# Reshaping an antibody interface on a DNA methyltransferase

The surface this antibody Fv covers runs from the target's N-terminal segment, across a helix bearing an exposed tryptophan and arginines, to a loop carrying another arginine. The target is a methylated-DNA--protein-cysteine methyltransferase from Actinomycetota.

Target sequence: MAAITDEQVETVRALVASVPSGAVTTYGDIADAAGLPSPRIVAWIMRTDSSDLPWHRVIRASGRPAPHLATRQLERLRAEGVLARDGRIALAEYRHTF

Starting Fv: VH: EVQLVQSGAEVKKPGASVKVSCKASGYTSTNYIIHWVRQAPGQGLEWIGGIIIGINLIVYRRKFQGRVTMTADTSTSTVYMELSSLRSEDTAVYYCAREGENYALDVWGQGTLVTVSS VL: DVQVTQSPSSLSASVGDRVTITCRSSQSLLDDDGKTYLSWYLHKPGKAPQLLIYEASNLASGVPDRFSGSGSGTDFTLTISSLQPEDFATYYCMQYDDLPDTFGQGTKVEIK

Co-folded model of the target and the binder:
């Protein structure tokens, strides 16, 4: 496993914090922007150190929310004008570019 | 080669705590990810949690939240898992395992039998 | 949490048999990077588990090529093309796409 640094963790946090209301990003896009080899590492960070971040704006590339947070995530996104159809968000409409 | 060597078997009474160690050798990096998995008698493998060494990022399975604590001593390349408020159903073999570059659990410790009995 | 379910729970087979074990995930394991995070492990009593397959179909280092993994999305298969005496064990799939990592309940392969 490649080493994960505090700088990489802070980069991920900054990228998530930069996503504005009305937009979304993906675990994959964050990994790419942070120079991380896998979206799995972003998922670790989001599970342990994201309560102060707009975590609801981070979704899967499929357009689907995290399974255990689906209702809460979709409710917060809807409040920001990001709409799902059949539990999926159309990334082409809402995807933030880093 | 990378090896994980665990502490010896433990016998505990209900309500006690147990702390299992997992010493890593053969690493060239100070950062690595260790998972803990257990198997109760007659049961399958059950994921408990994991820790990213060096930056101390930890995820526990919800079932164990509040009873499990994972820590690391980077100076000795040793990871610890402490399980508190032990019950008879916590009787199991506890394994540590490394997450490799393929993100799968590619190196496993030999296991530590923890027996909880009155 | 993502659930993975194995089938069958146990089977009996003879040396030389072709063995097939299935694993079904409650959601797609295809991740944003195009990889499918499903692994297979072999476990014998008194021994540590051993990684066989990662990313659904990649053979782990040192694992004989009689083992193969296939599948995509939610349905996965471990195949042993010609069962050997050392292959009598319990086999587990594990999804590692979404935390917490979760195991199937196991499939015990017994000598007939």
């Amino acid at each position: 496993m490649a080493a994960i640094t505090d700088e990489q963790v802070e980069t991920v946090r900054a990228l998530v914090a930069s996503v504005p209301s009305g937009a979304v990003t993906t675990y994959g896009d964050i990994a790419d922007a942070a120079g991380l080899p896998s979206p799995r590492i972003v998922a670790w960070i989001m599970r342990t150190d994201s309560s102060d971040l707009p975590w609801h704006r981070v979704i899967r590339a499929s357009g689907r929310p995290a399974p255990h947070l689906a209702t809460r995530q979709l409710e917060r996104l809807r409040a920001e004008g990001v709409l799902a159809r059949d539990g999926r968000i159309a990334l082409a409409e809402y995807r933030h570019t880093f | 080669e990378v090896q994980l060597v665990q502490s010896g078997a433990e016998v505990k009474k209900p309500g006690a705590s147990v702390k299992v160690s997992c010493k890593a050798s053969g690493y060239t990096s100070t950062n690595y990810i260790i998972h803990w998995v257990r198997q109760a008698p007659g049961q399958g493998l059950e994921w408990i949690g994991g820790i990213i060494i060096g930056i101390n990022l930890i995820v526990y399975r919800r079932k164990f939240q509040g009873r499990v604590t994972m820590t690391a001593d980077t100076s000795t390349s040793t990871v610890y898992m402490e399980l508190s408020s032990l019950r008879s159903e916590d009787t199991a073999v506890y394994y540590c395992a490394r997450e490799g570059e393929n993100y799968a659990l590619d190196v496993w410790g030999q296991g530590t039998l923890v027996t909880v009995s009155s | 949490d993502v659930q993975v379910t194995q089938s069958p729970s146990s089977l009996s087979a003879s040396v030389g048999d072709r063995v097939t074990i299935t694993c079904r995930s409650s959601q797609s394991l295809l991740d944003d990077d195009g990889k499918t995070y499903l692994s297979w492990y072999l476990h014998k009593p008194g021994k540590a588990p051993q990684l066989l397959i990662y990313e659904a179909s990649n053979l782990a280092s040192g694992v004989p090529d009689r083992f193969s993994g296939s599948g995509s999305g939610t349905d996965f298969t471990l195949t042993i093309s010609s069962l050997q005496p050392e292959d009598f064990a319990t086999y587990y799939c594990m999804q590692y796409d979404d935390l917490p990592d979760t195991f199937g309940q196991g499939t015990k392969v017994e000598i007939k």

Every structure and outcome here is computed, and none has been checked by experiment. Numbering is sequential along each chain, and binder residues are marked VH or VL.

At the start, aliphatic VH side chains gather around target I4 and W44, while acidic residues of the Fv pair with target R40 and R60. Each mutant is built on, and compared with, the best design so far, called the working design.

## VH N31E and VL Q27V

What do substitutions at opposite edges of the site do? They are predicted to be tolerated, and the working design stays. VH E31 still lies against target A3 but loses the asparagine's hydrogen bond to the target I4 backbone. VL V27, like the glutamine, only brushes target P67. New hydrogen bonding between VL D98 and target H68 may offset the loss.

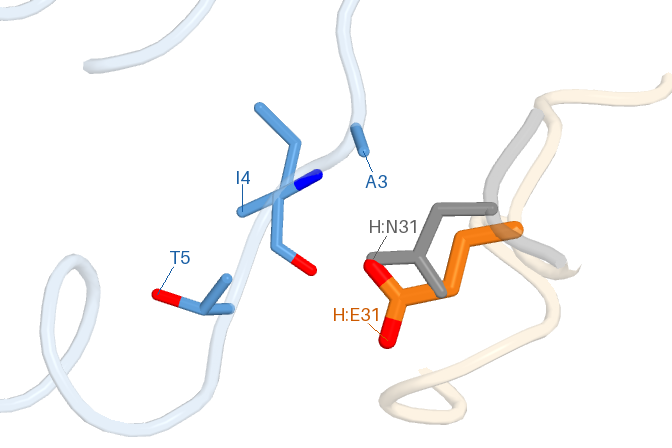
VH N31E beside target A3, I4 and T5, with the old side chain gray, the new one orange and target residues blue. Throughout, dashed lines are the polar contacts of just the one model drawn; the text goes by what most predictions agree on, which may be fewer bonds.

## VH L57V and VL D33Y

How does a shorter aliphatic side chain fare alongside a new aromatic one? This mutant is a better predicted binder and becomes the working design. VL D33 touches only target P39, whereas the tyrosine also reaches target S38 and hydrogen-bonds to target D32. VH V57 trades the leucine's contact with target I45 for W44, which VH H35 now meets too.

Removing an acid near target D32 may help, as may a closer fit around the tryptophan, but neither substitution is tested alone.

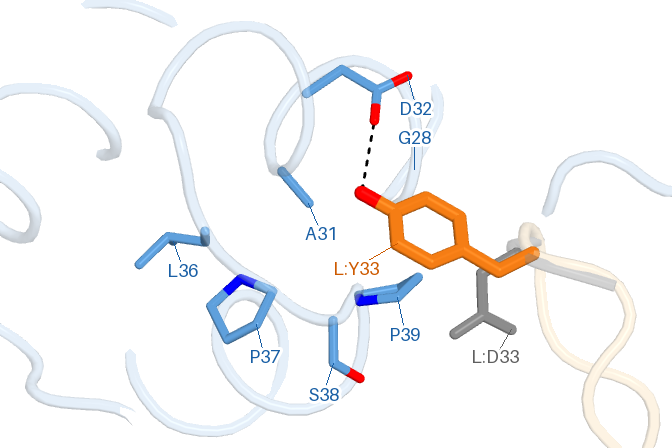
VL D33Y with target G28, D32, S38 and P39.

## VH V59G and VL D32F

What if a valine loses its side chain and an aspartate becomes a ring? The predicted effect is strongly negative, and the mutant is dropped. In the working design, VH V59 rests on target W44 and R47, and VL D32 hydrogen-bonds to the backbone of target Y27, G28 and A61. The mutant cannot be placed reliably, but glycine would forfeit that packing and phenylalanine those bonds.

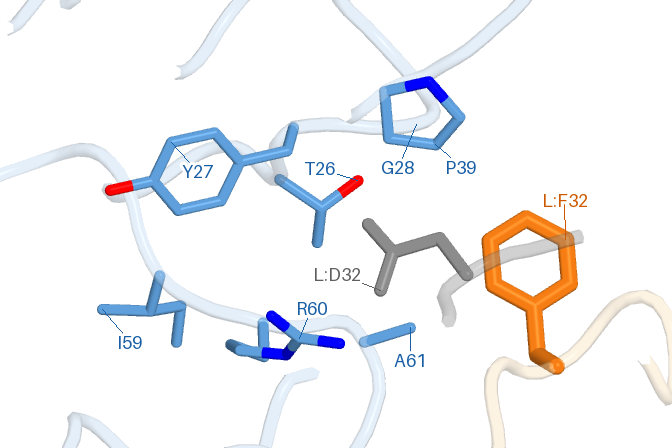
VL D32F, overlaid on the earlier design's pose, near target Y27, G28, R60 and A61.

## VH I58N and VL Y33N

Does asparagine at these positions change anything? The predicted effect is about neutral, so neither is kept. VH residue 58 grazes target T48 either way, while VL N33 gives up the tyrosine's contacts with target D32, S38 and P39. The pose shifts, and VH N31 lets go of target A3 and I4. The contacts do not explain why this costs so little.

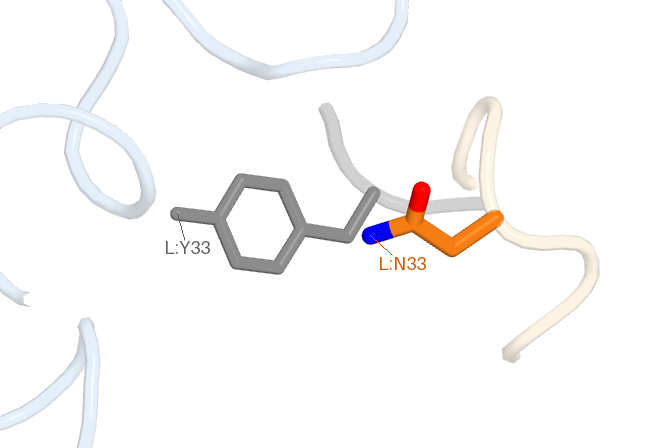
VL Y33N, with the old binder overlaid on the new pose.

## VH G50F/I52Y

What happens with aromatic rings facing the target's tryptophan? They are expected to hurt badly and are discarded. Beforehand, VH G50 sits just within reach of target W44 and VH I52 presses against it. No dependable pose emerges afterwards, plausibly because the rings crowd the space the indole occupies.

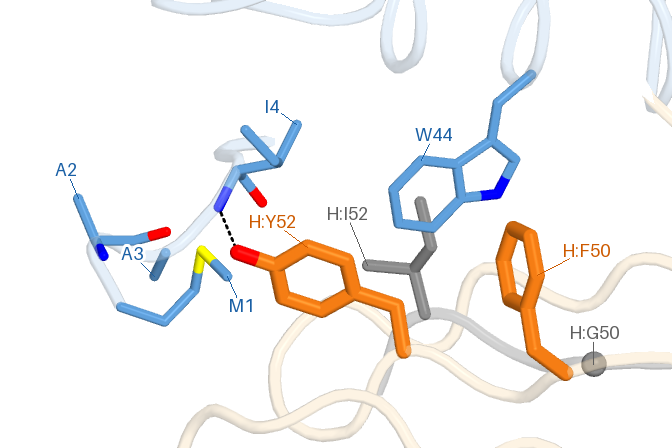
VH G50F/I52Y with target W44 and M1 through I4.

## VH I55V and VL L30K

How about trimming an isoleucine and adding a lysine? The pair is predicted to be advantageous, and both carry forward. Where VH I55 meets only target I4, valine also meets T5, D6 and V9, suggesting that the smaller side chain settles closer to the start of that helix. VL K30 skims target R60, as the leucine does, while nearby VL D32 gains contact with that arginine. Either substitution could be responsible.

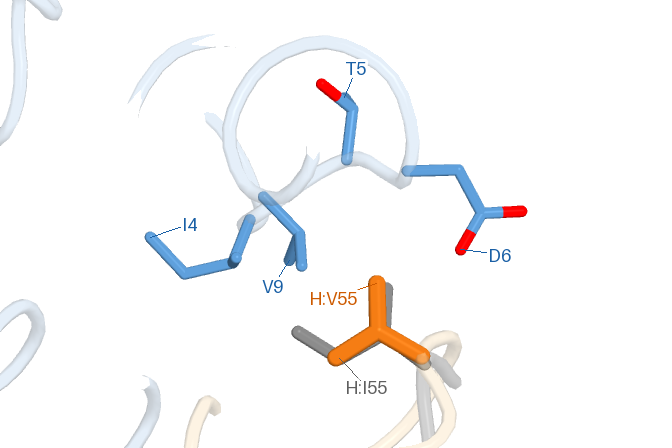
VH I55V with target I4, T5, D6 and V9.

## VH E99R and VL D101S

What follows from replacing the acids beside target R40? The mutant is a far poorer predicted binder and is set aside. VH E99 and VL D101 both form salt bridges with that arginine in the working design. The new arrangement is uncertain, but serine removes a negative charge, and the incoming arginine probably repels the target's.

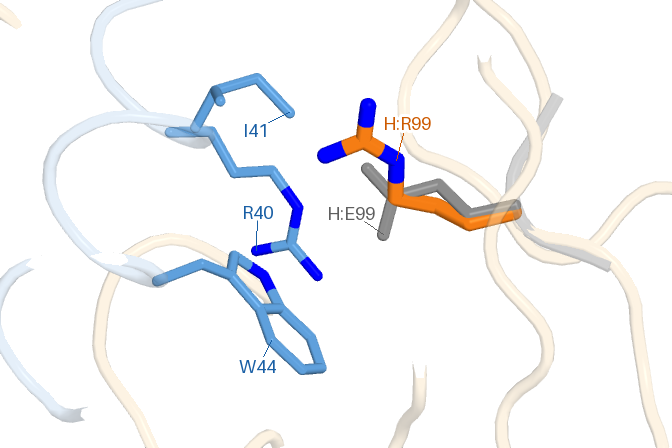
VH E99R, overlaid on the earlier design's pose, near target R40, I41 and W44.

## VH V59F and VL D32N

What about a larger hydrophobe and an amide for an acid? Together they are predicted to be severely damaging, so the working design stands. With no trustworthy pose, the causes are inferred. VH V59 may be just the size to fit against target W44 and R47. Asparagine keeps the shape of VL D32 but loses its charge and swaps an acceptor oxygen for a donor group, which may suit the target backbone less well.

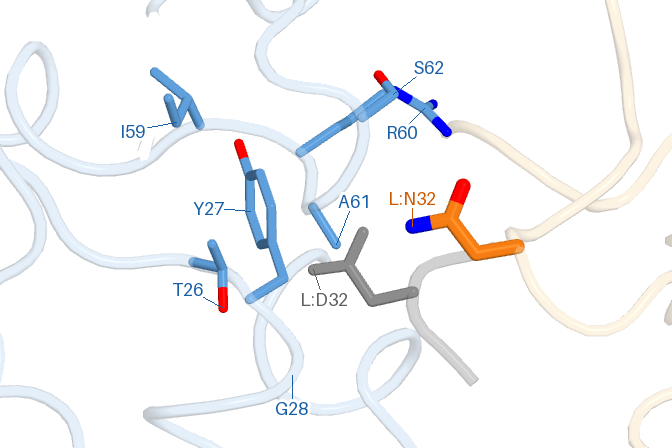
VL D32N, overlaid on the earlier design's pose, near target Y27, G28, R60 and A61.

## VH T30V/Y32V

Do valines in CDR-H1 make a difference? Predicted binding hardly moves, and they are not adopted. VH residue 30 has no lasting target contact either way, and VH V32 loses only the tyrosine's glancing touch on target M1. There seems little to lose here, although VH W47 also slips off target W44.

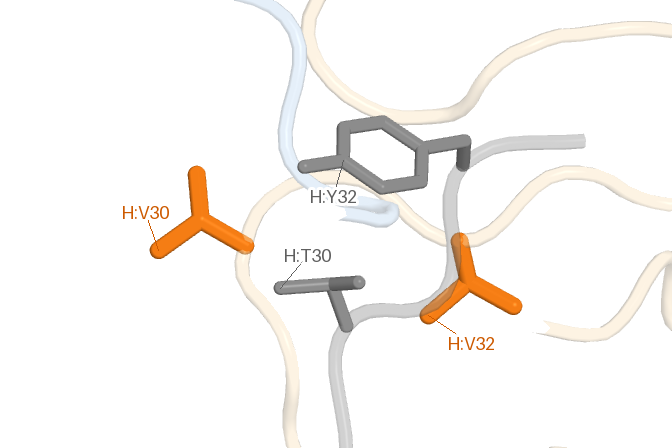
VH T30V/Y32V, with the old binder overlaid on the new pose.

## VH Y32N/Y103F

What comes of exchanging these tyrosines? The predicted effect is positive, giving a new working design. VH Y32 hardly reaches target M1, but asparagine nestles against target A3 and I4 and hydrogen-bonds to the I4 backbone, a natural role for a small amide. VH F103 retains contact with target S38 and R40 and adds P37. The two contributions cannot be separated.

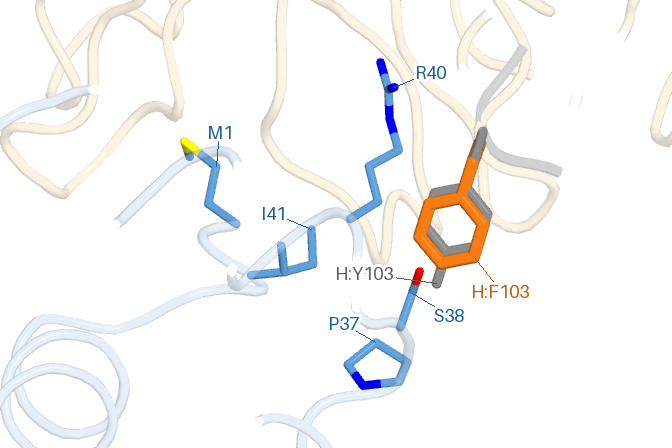
VH Y103F with target M1, P37, S38, R40 and I41.

## VL Y37G

What does removing a whole tyrosine side chain do? It is expected to help, and the glycine joins the working design. VL Y37 hydrogen-bonds to target S38 and leans on R40, while glycine makes no steady contact. However, VL Y33 gains a hydrogen bond to the target D32 backbone, and VL L99 reaches target A43. Losing the bulk may let these other residues seat better.

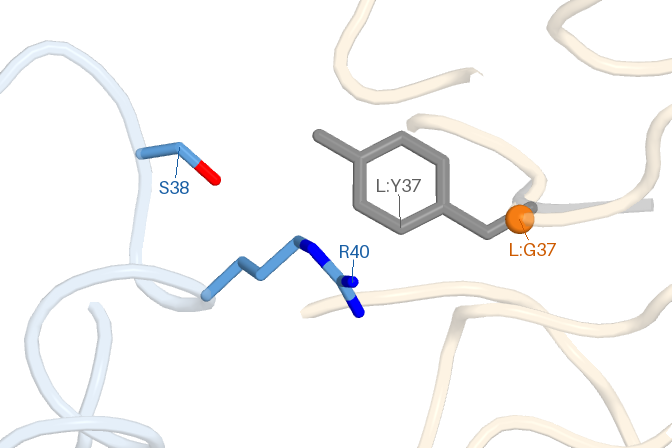
VL Y37G with target S38 and R40.

## VL D32R/D98Y

How do arginine and tyrosine fare near target R60? They are predicted to do heavy damage and are rejected. In the working design, VL D32 bonds to the target backbone beside R60, and VL D98 forms a salt bridge with that arginine. The mutant finds no convincing pose, perhaps because both acids vanish and a long, positive side chain arrives beside another.

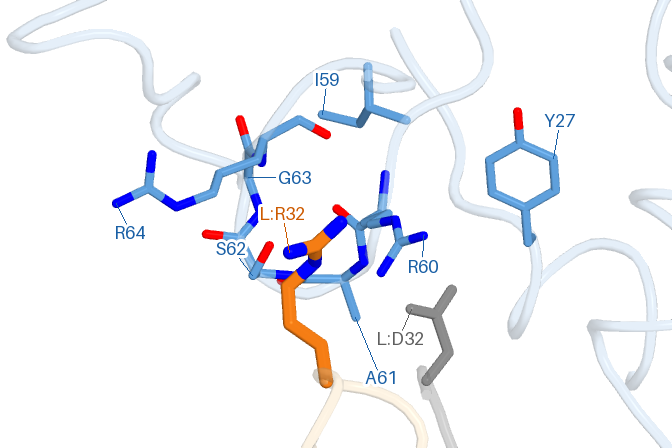
VL D32R, overlaid on the earlier design's pose, near target Y27, R60, A61 and R64.

## VH G54Y and VL Q27I

Does more hydrophobic surface at the rim matter? The predicted effect is negligible, and the working design is unchanged. VH Y54 only grazes target D6, as glycine does, and VL I27 touches target P67 more lightly than glutamine. VH N32 also loses its hold on target A3 and I4, at no evident cost.

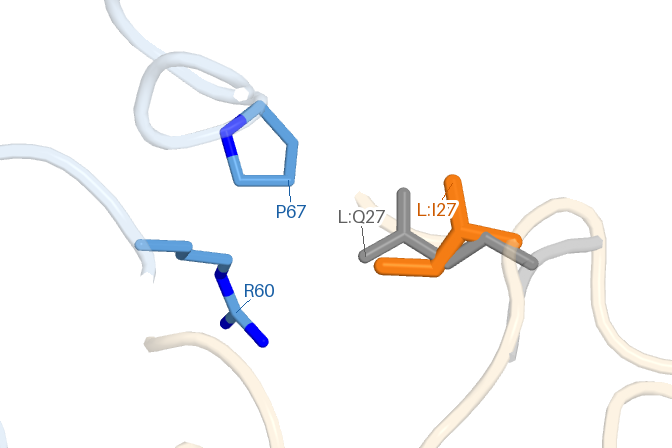
VL Q27I with target R60 and P67.

## VH T30N/F103E

What if CDR-H3 gains an acid and CDR-H1 an amide? The mutant is a comparable predicted binder and is not carried forward. VH F103 contacts target M1, S38, R40 and I41, whereas glutamate hydrogen-bonds to S38 and stays against R40, so polar attraction may compensate for lost packing. VH residue 30 remains on the fringe of the target's N-terminus.

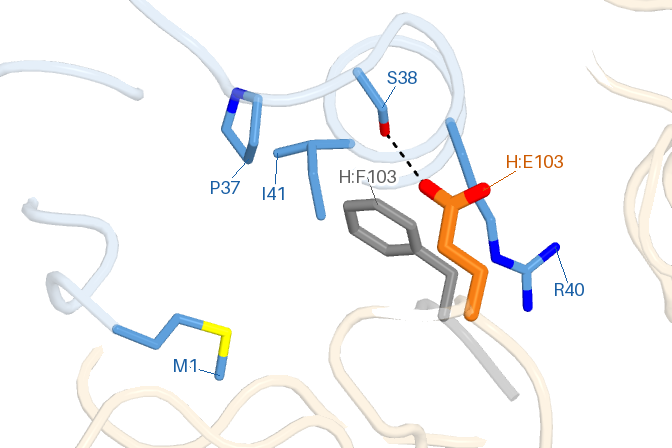
VH F103E with target M1, P37, S38, R40 and I41.

## VH N32Y and VL D98E

What about restoring a tyrosine and lengthening an acid? This is predicted to be tolerated, without gain, so neither is retained. VL E98 preserves the salt bridge to target R60 and the contact with P67. VH Y32 loses the asparagine's contacts with target A3 and I4, but VH N31 picks up target M1 and A3, possibly standing in.

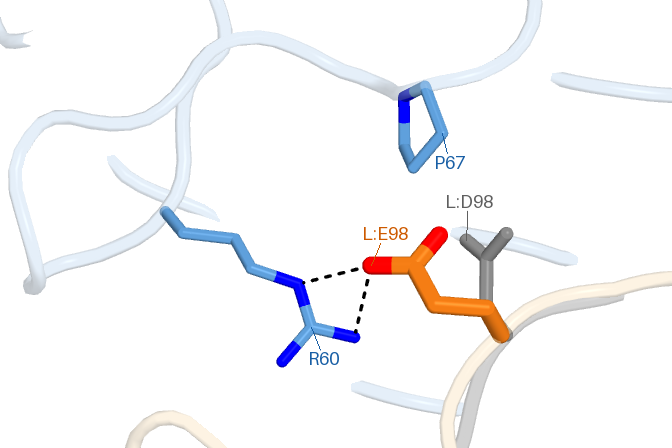
VL D98E with target R60 and P67.

## What the target wants

The best design overall carries VH Y32N/I55V/L57V/Y103F and VL L30K/D33Y/Y37G. It is a far better predicted binder than the start, with a confidently modelled interface.

Final Fv: VH: EVQLVQSGAEVKKPGASVKVSCKASGYTSTNNIIHWVRQAPGQGLEWIGGIIIGVNVIVYRRKFQGRVTMTADTSTSTVYMELSSLRSEDTAVYYCAREGENFALDVWGQGTLVTVSS VL: DVQVTQSPSSLSASVGDRVTITCRSSQSLKDDYGKTGLSWYLHKPGKAPQLLIYEASNLASGVPDRFSGSGSGTDFTLTISSLQPEDFATYYCMQYDDLPDTFGQGTKVEIK

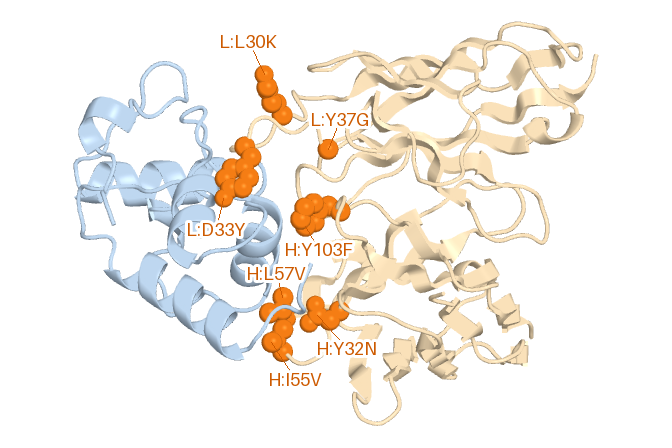
The final complex, with the target pale blue, the binder pale orange and side chains that differ from the start as orange spheres.

The predictions favor acids facing the target's arginines: VH E99 and VL D101 at R40, and VL D97 and D98 at R60, with glutamate also accepted at VL 98. They favor aspartate at VL 32, against the backbone of target Y27, G28 and A61. Around target W44 and the N-terminal segment, they prefer modest aliphatic side chains at VH 52, 55, 57 and 59. Glycine is preferred to tyrosine at VL 37, the only gain traced to a single substitution. VH 32, VH 103 and VL 33 accept both aromatic and polar residues.

The changes to avoid are removing or reversing the acids, putting rings at VH 50 and 52, and greatly resizing VH 59. Each of these warnings comes from paired substitutions, so the predicted cost of any one alone remains uncertain.